Reading an antibody interface on a Pantoea racemase

The binder covers a patch of loops, strands and helix edges on an aspartate/glutamate racemase family protein from Pantoea. All structures and outcomes here are model predictions rather than measurements.

Target: MHIISLPTPFWPGKKNDDSAMIAALQQGIAELVKARVSLITIPCNLAHCYFTEMKAASCGIPLLHIADSALESLPPEATRIAVLATEPTLEAGFYQAQIKASDREIIDSQRLREMTTLLIGRVKTKGFHDPDVQAEWQNLVAEVETHQAEALLIACTDLSPLINGNSYRFAIVDTAASLSRATIKNYKLLSGKTTSDINNTD

Starting antibody Fv: VH: EVQLVESGGGLVQPGGSLRLSCAASGYTYSTGFAHWVRQAPGKGLEWIGGIRPSNGRTIFSPKFKGRFTISADTSKNTAYLQMNSLRAEDTAVYYCARETETSLRYYWGQGTLVTVSS VL: DIQMTQSPSSLSASVGDRVTITCRASSSYDNLNVHWYQQKPGKAPKLLIYSADKLESGVPSRFSGSRSGTDFTLTISSLQPEDFATYYCQQHLFRMTFGQGTKVEIK

Predicted starting complex, target first:
Amino acid sequence: MHIISLPTPFWPGKKNDDSAMIAALQQGIAELVKARVSLITIPCNLAHCYFTEMKAASCGIPLLHIADSALESLPPEATRIAVLATEPTLEAGFYQAQIKASDREIIDSQRLREMTTLLIGRVKTKGFHDPDVQAEWQNLVAEVETHQAEALLIACTDLSPLINGNSYRFAIVDTAASLSRATIKNYKLLSGKTTSDINNTD
Amino acid sequence: EVQLVESGGGLVQPGGSLRLSCAASGYTYSTGFAHWVRQAPGKGLEWIGGIRPSNGRTIFSPKFKGRFTISADTSKNTAYLQMNSLRAEDTAVYYCARETETSLRYYWGQGTLVTVSS
Amino acid sequence: DIQMTQSPSSLSASVGDRVTITCRASSSYDNLNVHWYQQKPGKAPKLLIYSADKLESGVPSRFSGSRSGTDFTLTISSLQPEDFATYYCQQHLFRMTFGQGTKVEIK
């Protein structure tokens, strides 16, 4: 496994530099192509705003899309899907398009976007153990419930640690976790390994 | 102390209707769901559905969707189960359950028996 | 919906025996959890274990719960006469579902 870390984080209230993001992503993918990897995955929703550029740089090496694995992990009967993500991720529209294509409705409101953006910023500055951060998370979950959500996609890794310690009425799919599971599944298929000699990965 | 008391059970003929009530006392969790669960004689527990009284949102088991109606009166802290076109297989003890505030646990009532028989 | 397949449907055991009851969920999610209930004839279900492995207040420590993937287990380490009952697992993700129950009879 080859891991490349890129220095272009999201901050609420800061506009992304598209040229810098694209250049950094293409450079990282070029390193993986040079290393002759058989599969590329990028566990960052924000980076998928540039999926076309990333795929072009992959030079025919399979590149998994984080939204594909997330939708595969949803309960089949769930039709009202909420997505918590950064504003640029939602503006890119790839979750909306895929949810609609699966005969599902996306729950996406200005209030949810504002609450999510504020919470991401506070997680980055105060950490996920902070009592105010925890209270804001509970308020955000309650807001999602008022929209009659049947499942929730967590499409920002800053929010992933907040899932623990609570029970919820709806399924939660962490999109980074679903991508990780899809990565392992696709790697096993490409390598031809049998799962009979390998313990269940979850 | 939270107490849930179901009432309105009894003997009803097939095709009849019955309205069950679940009155809560000491229960102050305004956004907690009220649920109805039934158990036929000698059988397992079967969830019917629930309501969030503060906004009227209902959820149902697919088996019961369209057969029964759930409502609530927040001023009386009471949830209701309306059952229409009753059949012999609807004979059961009907329980209500209310969500706890800090985890998705439940307070339970003692149940009310409904017998559907000619 | 997430189906809960509970096994065995019944068992006979003696006082002092170790008893194990299993529920298997039809699907796994990052927030999947179950509760375990005891029910005696003519009584409402009584919570024993919540969130797979947490003991409810006032429940004897001979009761325990565990999870391995989609498999959830209730264990009674040393069966007592008052443990003669039917046991249910319950999940509440999306919609509430119960296992079909396990009747524990004292031999």

Binder residues are marked HC (heavy chain) or LC (light chain) and numbered sequentially along each chain; unmarked residues are the target's. Each step is compared with the template, the best design so far.

Q: HC Phe33 rests on Arg169, HC Arg52 pairs with Glu145 near Arg169, and HC Arg57 lies against Gln148. Does HC F33L+R52L+R57L improve recognition?

A: No, predicted recognition worsens, and the complex cannot be placed reliably. Leucines may suit this polar patch poorly, though no single change can be blamed.

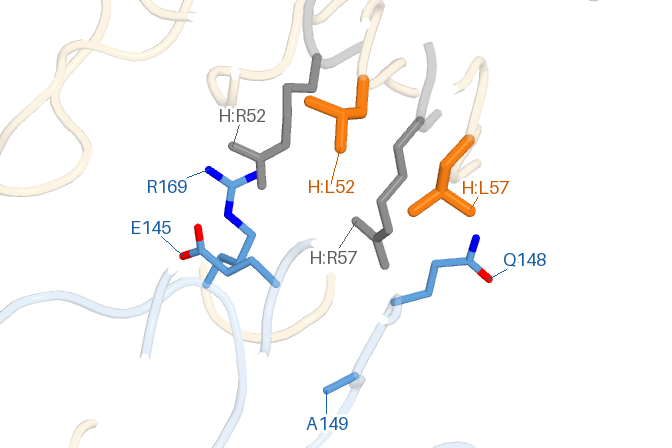
HC R52L+R57L near Glu145, Gln148 and Arg169, with old side chains gray, new ones orange and target residues blue. Throughout, dashed lines are the polar contacts of just the one model drawn; the description keeps to bonds found in a majority of the models.

Q: LC Asp53, in CDR-L2, has no lasting target contact. Does LC D53T undermine what the template does well?

A: No, it builds on it, with a large predicted gain, and becomes the template. LC Thr53 makes no steady contact either, but the binder shifts. HC Tyr29 replaces HC Phe33 against Arg169, while HC Arg52 and HC Asn55 take over Gln148 from HC Arg57. HC Arg52 also escapes Arg169's like charge. The benefit seems indirect, and the contacts do not explain why the shift occurs.

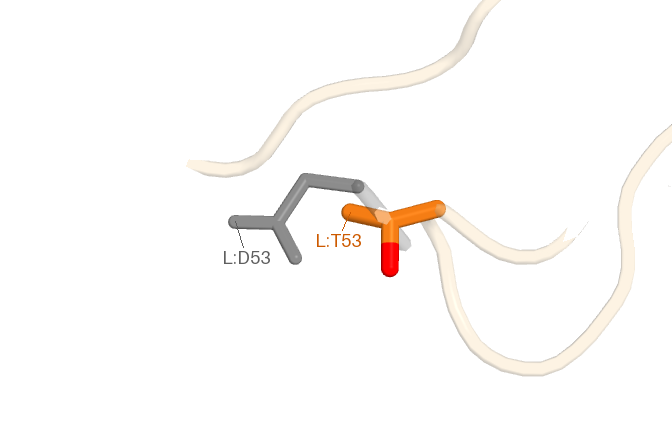
LC D53T, with no target residue close enough to draw.

Q: LC Tyr29, in CDR-L1, sits against Pro75 and Ala171. Would LC Y29F tighten or loosen the grip?

A: Loosen it, the model predicts. Phenylalanine keeps Pro75 but loses Ala171, and neighboring LC Asp30 loses its backbone hydrogen bond with Ile172. The hydroxyl may help seat the ring, although it has no identified bonding partner.

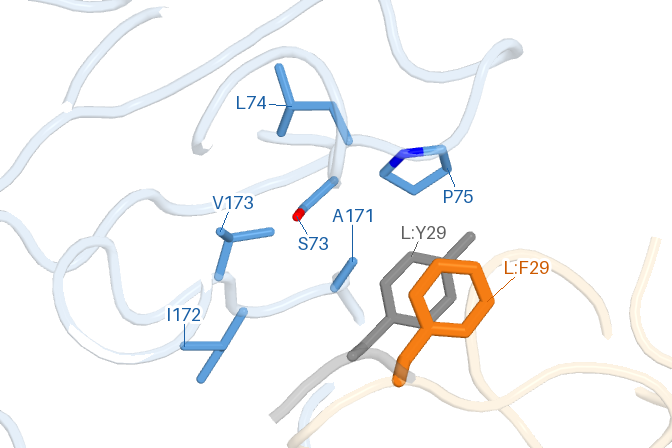
LC Y29F near Pro75, Ala171 and Ile172.

Q: HC Ser103 grazes Arg169, LC Ser28 grazes Arg181, and LC Phe94 lies against Glu77, Ala78 and Glu150. Imagine the template with HC S103Y + LC S28R+F94Y. How would its affinity compare?

A: Predicted affinity is far lower, with no dependable binding geometry. Added bulk, or a positive charge near Arg181, could be responsible.

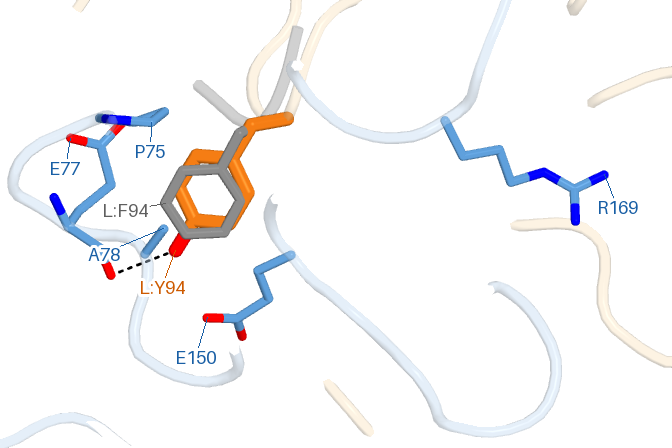
LC F94Y near Glu77, Ala78 and Glu150.

Q: LC Asn31 touches Tyr168, Ala171 and Ile172 and hydrogen-bonds to the backbone of Phe170 and Ile172. Does LC N31W improve recognition?

A: No; predicted recognition is about the same, and the template stays. Tryptophan gives up those bonds, but bonds to the Ser73 backbone and covers Pro75 and Ala171. LC Tyr29 loses Pro75, so the new contacts may merely offset the old.

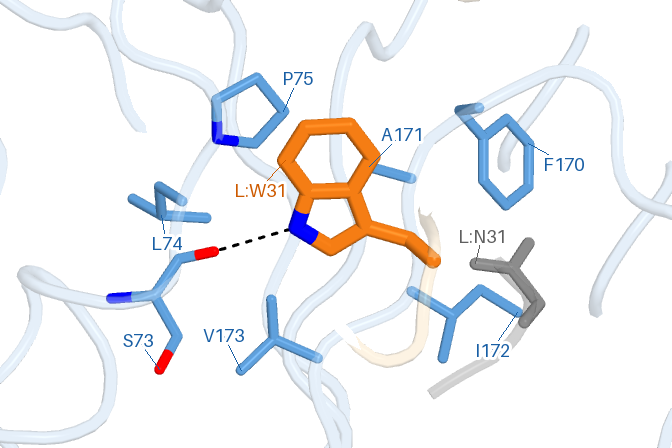
LC N31W near Ser73, Pro75, Ala171 and Ile172.

Q: LC Ser28 only brushes Arg181. Does LC S28A undermine the template?

A: Yes, it undermines predicted binding. Alanine has no steady contact, and HC Arg57 loses Thr79. The serine hydroxyl might support CDR-L1's shape, but the contacts leave the cause unclear.

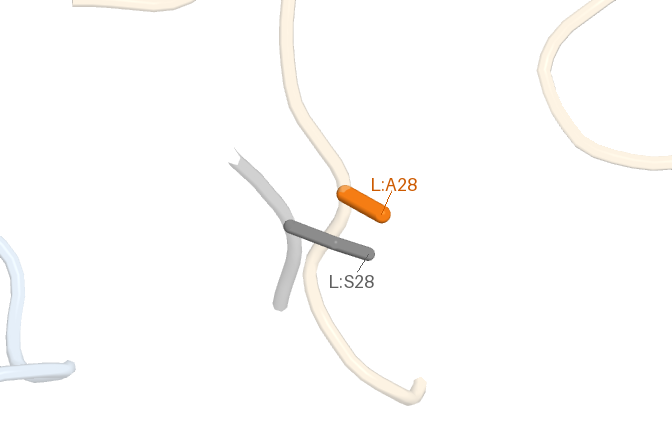
LC S28A, with no target residue close enough to draw.

Q: HC Thr100, in CDR-H3, lightly touches Arg169. Would HC T100W tighten or loosen the grip?

A: Loosen it greatly in the prediction, which finds no trustworthy placement. A bulky indole may distort the loop facing Arg169.

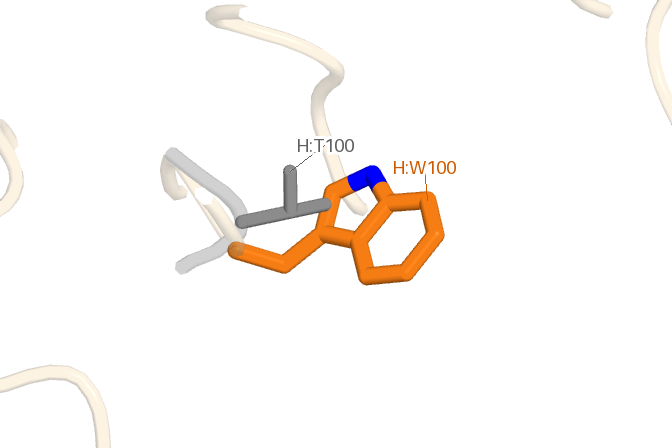
HC T100W laid onto the template's pose, with no target residue close enough to draw.

Q: LC Asn31 bonds to the target's backbone, LC Phe94 meets Glu77, Ala78 and Glu150, and LC Arg95 skims Pro76 and Glu77. Imagine LC N31Y+F94H+R95N. How would affinity compare?

A: Expected affinity is far lower, and the arrangement is uncertain. Disturbing two light-chain loops together may cost too much. Since tryptophan is tolerated at LC 31, size there is not an obvious explanation.

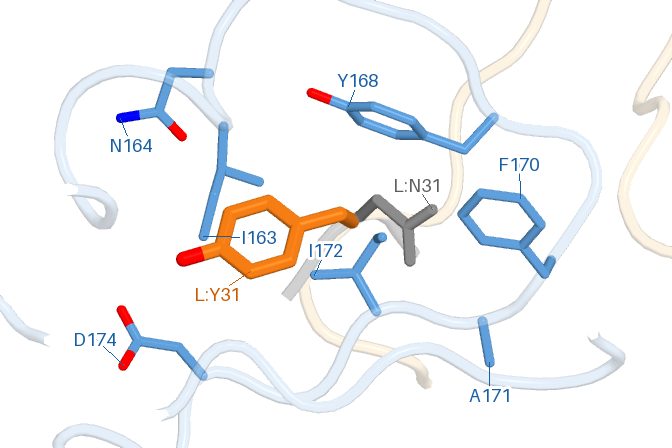
LC N31Y near Tyr168, Phe170 and Ile172.

Q: HC Arg57, in CDR-H2, now forms a salt bridge with Glu150 and hydrogen-bonds to Thr79 and the Glu77 backbone. Does HC R57Q improve recognition?

A: No, modelled recognition worsens. Glutamine simply rests on Gln148, and the binder shifts, restoring starting contacts such as HC Phe33 on Arg169. Arginine's reach and charge probably secure the template's orientation.

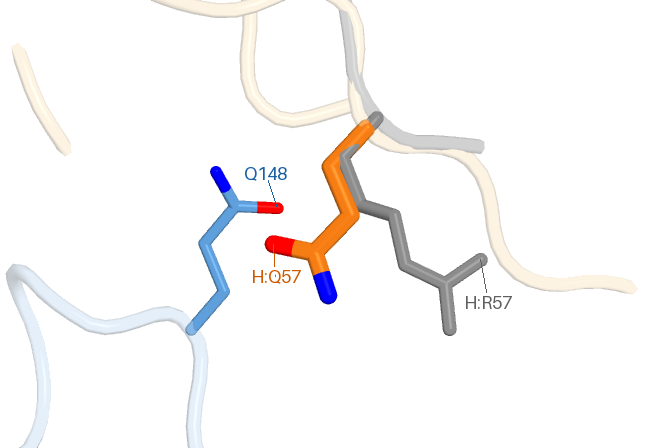
HC R57Q near Gln148, with the old binder laid onto the new pose.

Q: HC Thr102, in CDR-H3, makes glancing contact with Arg169. Does HC T102P undermine the template?

A: Yes, severely, according to the model. Proline just grazes Gln138, the binder moves, and HC Tyr29 loses Arg169. Proline restricts the backbone and lacks an amide hydrogen, which may reshape the loop.

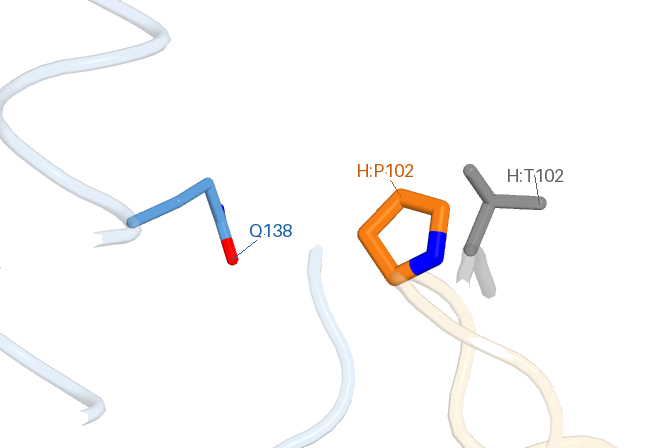
HC T102P near Gln138, with the old binder laid onto the new pose.

Q: HC Leu104 nestles against Tyr168 and Arg169. Would HC L104F tighten or loosen the grip?

A: Loosen it, as computed. Phenylalanine reaches the same residues, while HC Arg57 no longer leans on Thr79. The flat ring may fit less well than a branched chain, though the contacts say little.

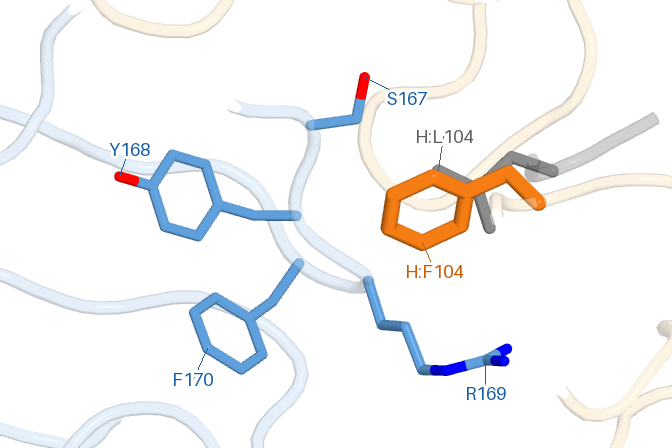
HC L104F near Tyr168 and Arg169.

Q: HC Ser103 sits at the fringe of Arg169. Imagine a version differing only by HC S103T. How would affinity compare?

A: Predicted affinity is far lower, with no convincing complex. One extra methyl may crowd the loop or alter its backbone preference, consistent with the poor result of the combination containing tyrosine here.

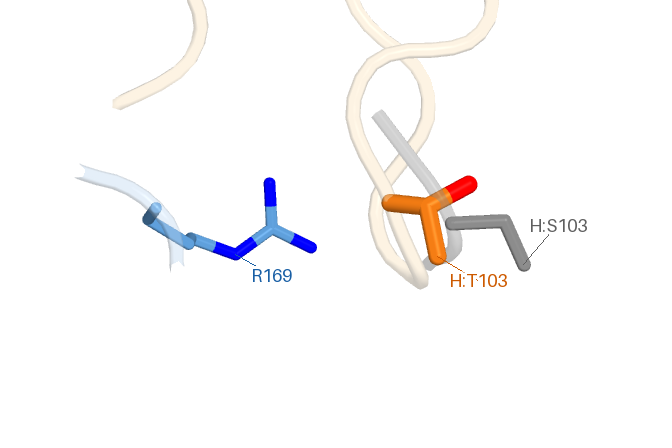
HC S103T laid onto the template's pose, near Arg169.

Q: LC Tyr29 covers Pro75 and Ala171. Does LC Y29W improve recognition?

A: No, predicted recognition worsens sharply, and the model cannot settle the binder in place. With phenylalanine also worse, this site seems to favor tyrosine's particular shape and hydroxyl.

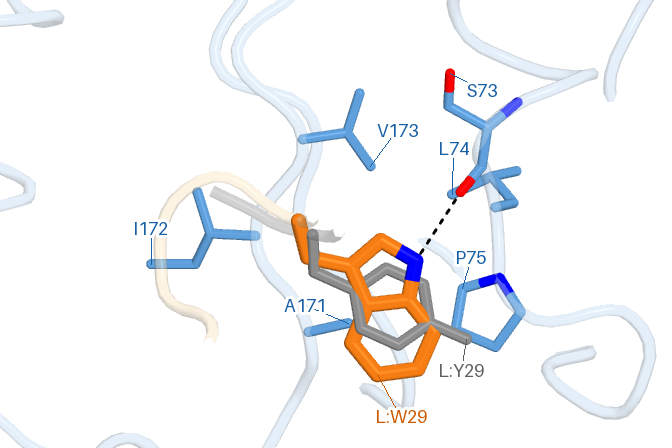
LC Y29W near Pro75 and Ala171.

Q: HC Arg57 pairs with Glu150, LC Asp30 pairs with Arg181 and bonds to the Ile172 and Asp174 backbone, and LC Phe94 contacts Glu77, Ala78 and Glu150. Does HC R57L + LC D30S+F94L undermine the template?

A: Yes, the predicted loss is large, and the binder shifts. HC Leu57 meets Gln148, LC Ser30 bonds only to Ile172, and LC Leu94 loses Ala78 while gaining a backbone bond with Arg169. Removing both salt bridges is a plausible cause.

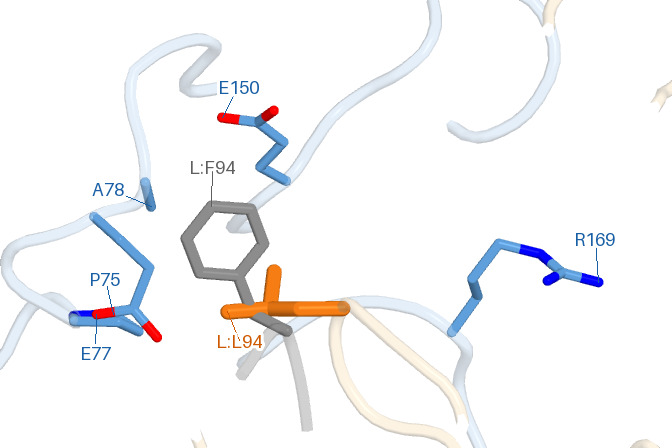
LC F94L near Glu77, Ala78, Glu150 and Arg169.

Q: HC Thr31 brushes Gln148, HC Leu104 lies on Tyr168 and Arg169, and LC Arg95 skims Pro76 and Glu77. Would HC T31I+L104I + LC R95K tighten or loosen the grip?

A: Tighten it greatly, the model predicts, making this the template. HC Ile31 settles against Gln148, HC Ile104 adds Ser167, and LC Lys95 forms a salt bridge with Glu77. HC Ser54 also bonds to Gln148, and the HC Ser103 backbone to Arg169. Closer packing and charge pairing probably help, but their shares cannot be separated.

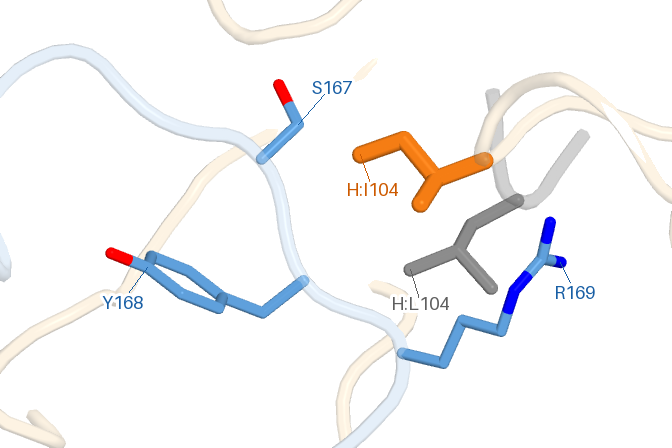
HC L104I near Ser167, Tyr168 and Arg169.

The best design carries HC T31I+L104I + LC D53T+R95K and is predicted to bind far better than the start.

Final design: VH: EVQLVESGGGLVQPGGSLRLSCAASGYTYSIGFAHWVRQAPGKGLEWIGGIRPSNGRTIFSPKFKGRFTISADTSKNTAYLQMNSLRAEDTAVYYCARETETSIRYYWGQGTLVTVSS VL: DIQMTQSPSSLSASVGDRVTITCRASSSYDNLNVHWYQQKPGKAPKLLIYSATKLESGVPSRFSGSRSGTDFTLTISSLQPEDFATYYCQQHLFKMTFGQGTKVEIK

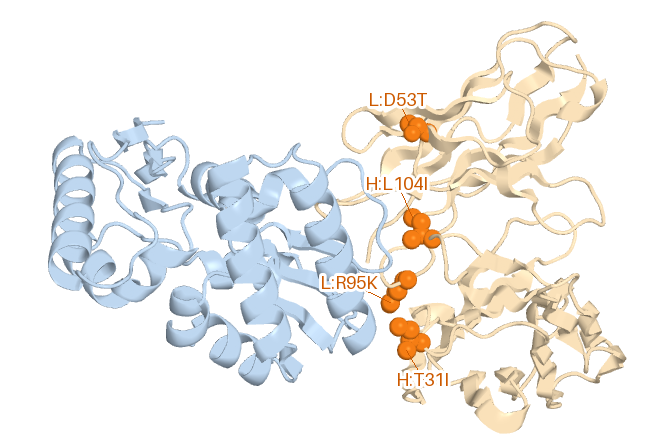
The final complex, with the target pale blue, the binder pale orange and changed side chains as orange spheres.

The predictions favor surrounding Arg169 with HC Tyr29, a branched aliphatic residue at HC 104, and hydrogen bonds from the CDR-H3 backbone. Gln148 takes packing from HC Ile31 and HC Arg52, plus bonds from small polar residues at HC 54 and HC 55. Opposite charges meet at three sites: HC Arg57 with Glu150, LC Lys95 with Glu77, and LC Asp30 with Arg181. LC Tyr29 and LC Phe94 supply rings around Pro75, while LC Asn31 bonds to the target's backbone, though tryptophan is tolerated there.

Outside the contacts, the predictions prefer threonine to aspartate at LC 53. They disfavor other aromatics at LC 29, alanine at LC 28, neutralizing HC 57, and added bulk or proline in CDR-H3, even at positions that scarcely reach the target.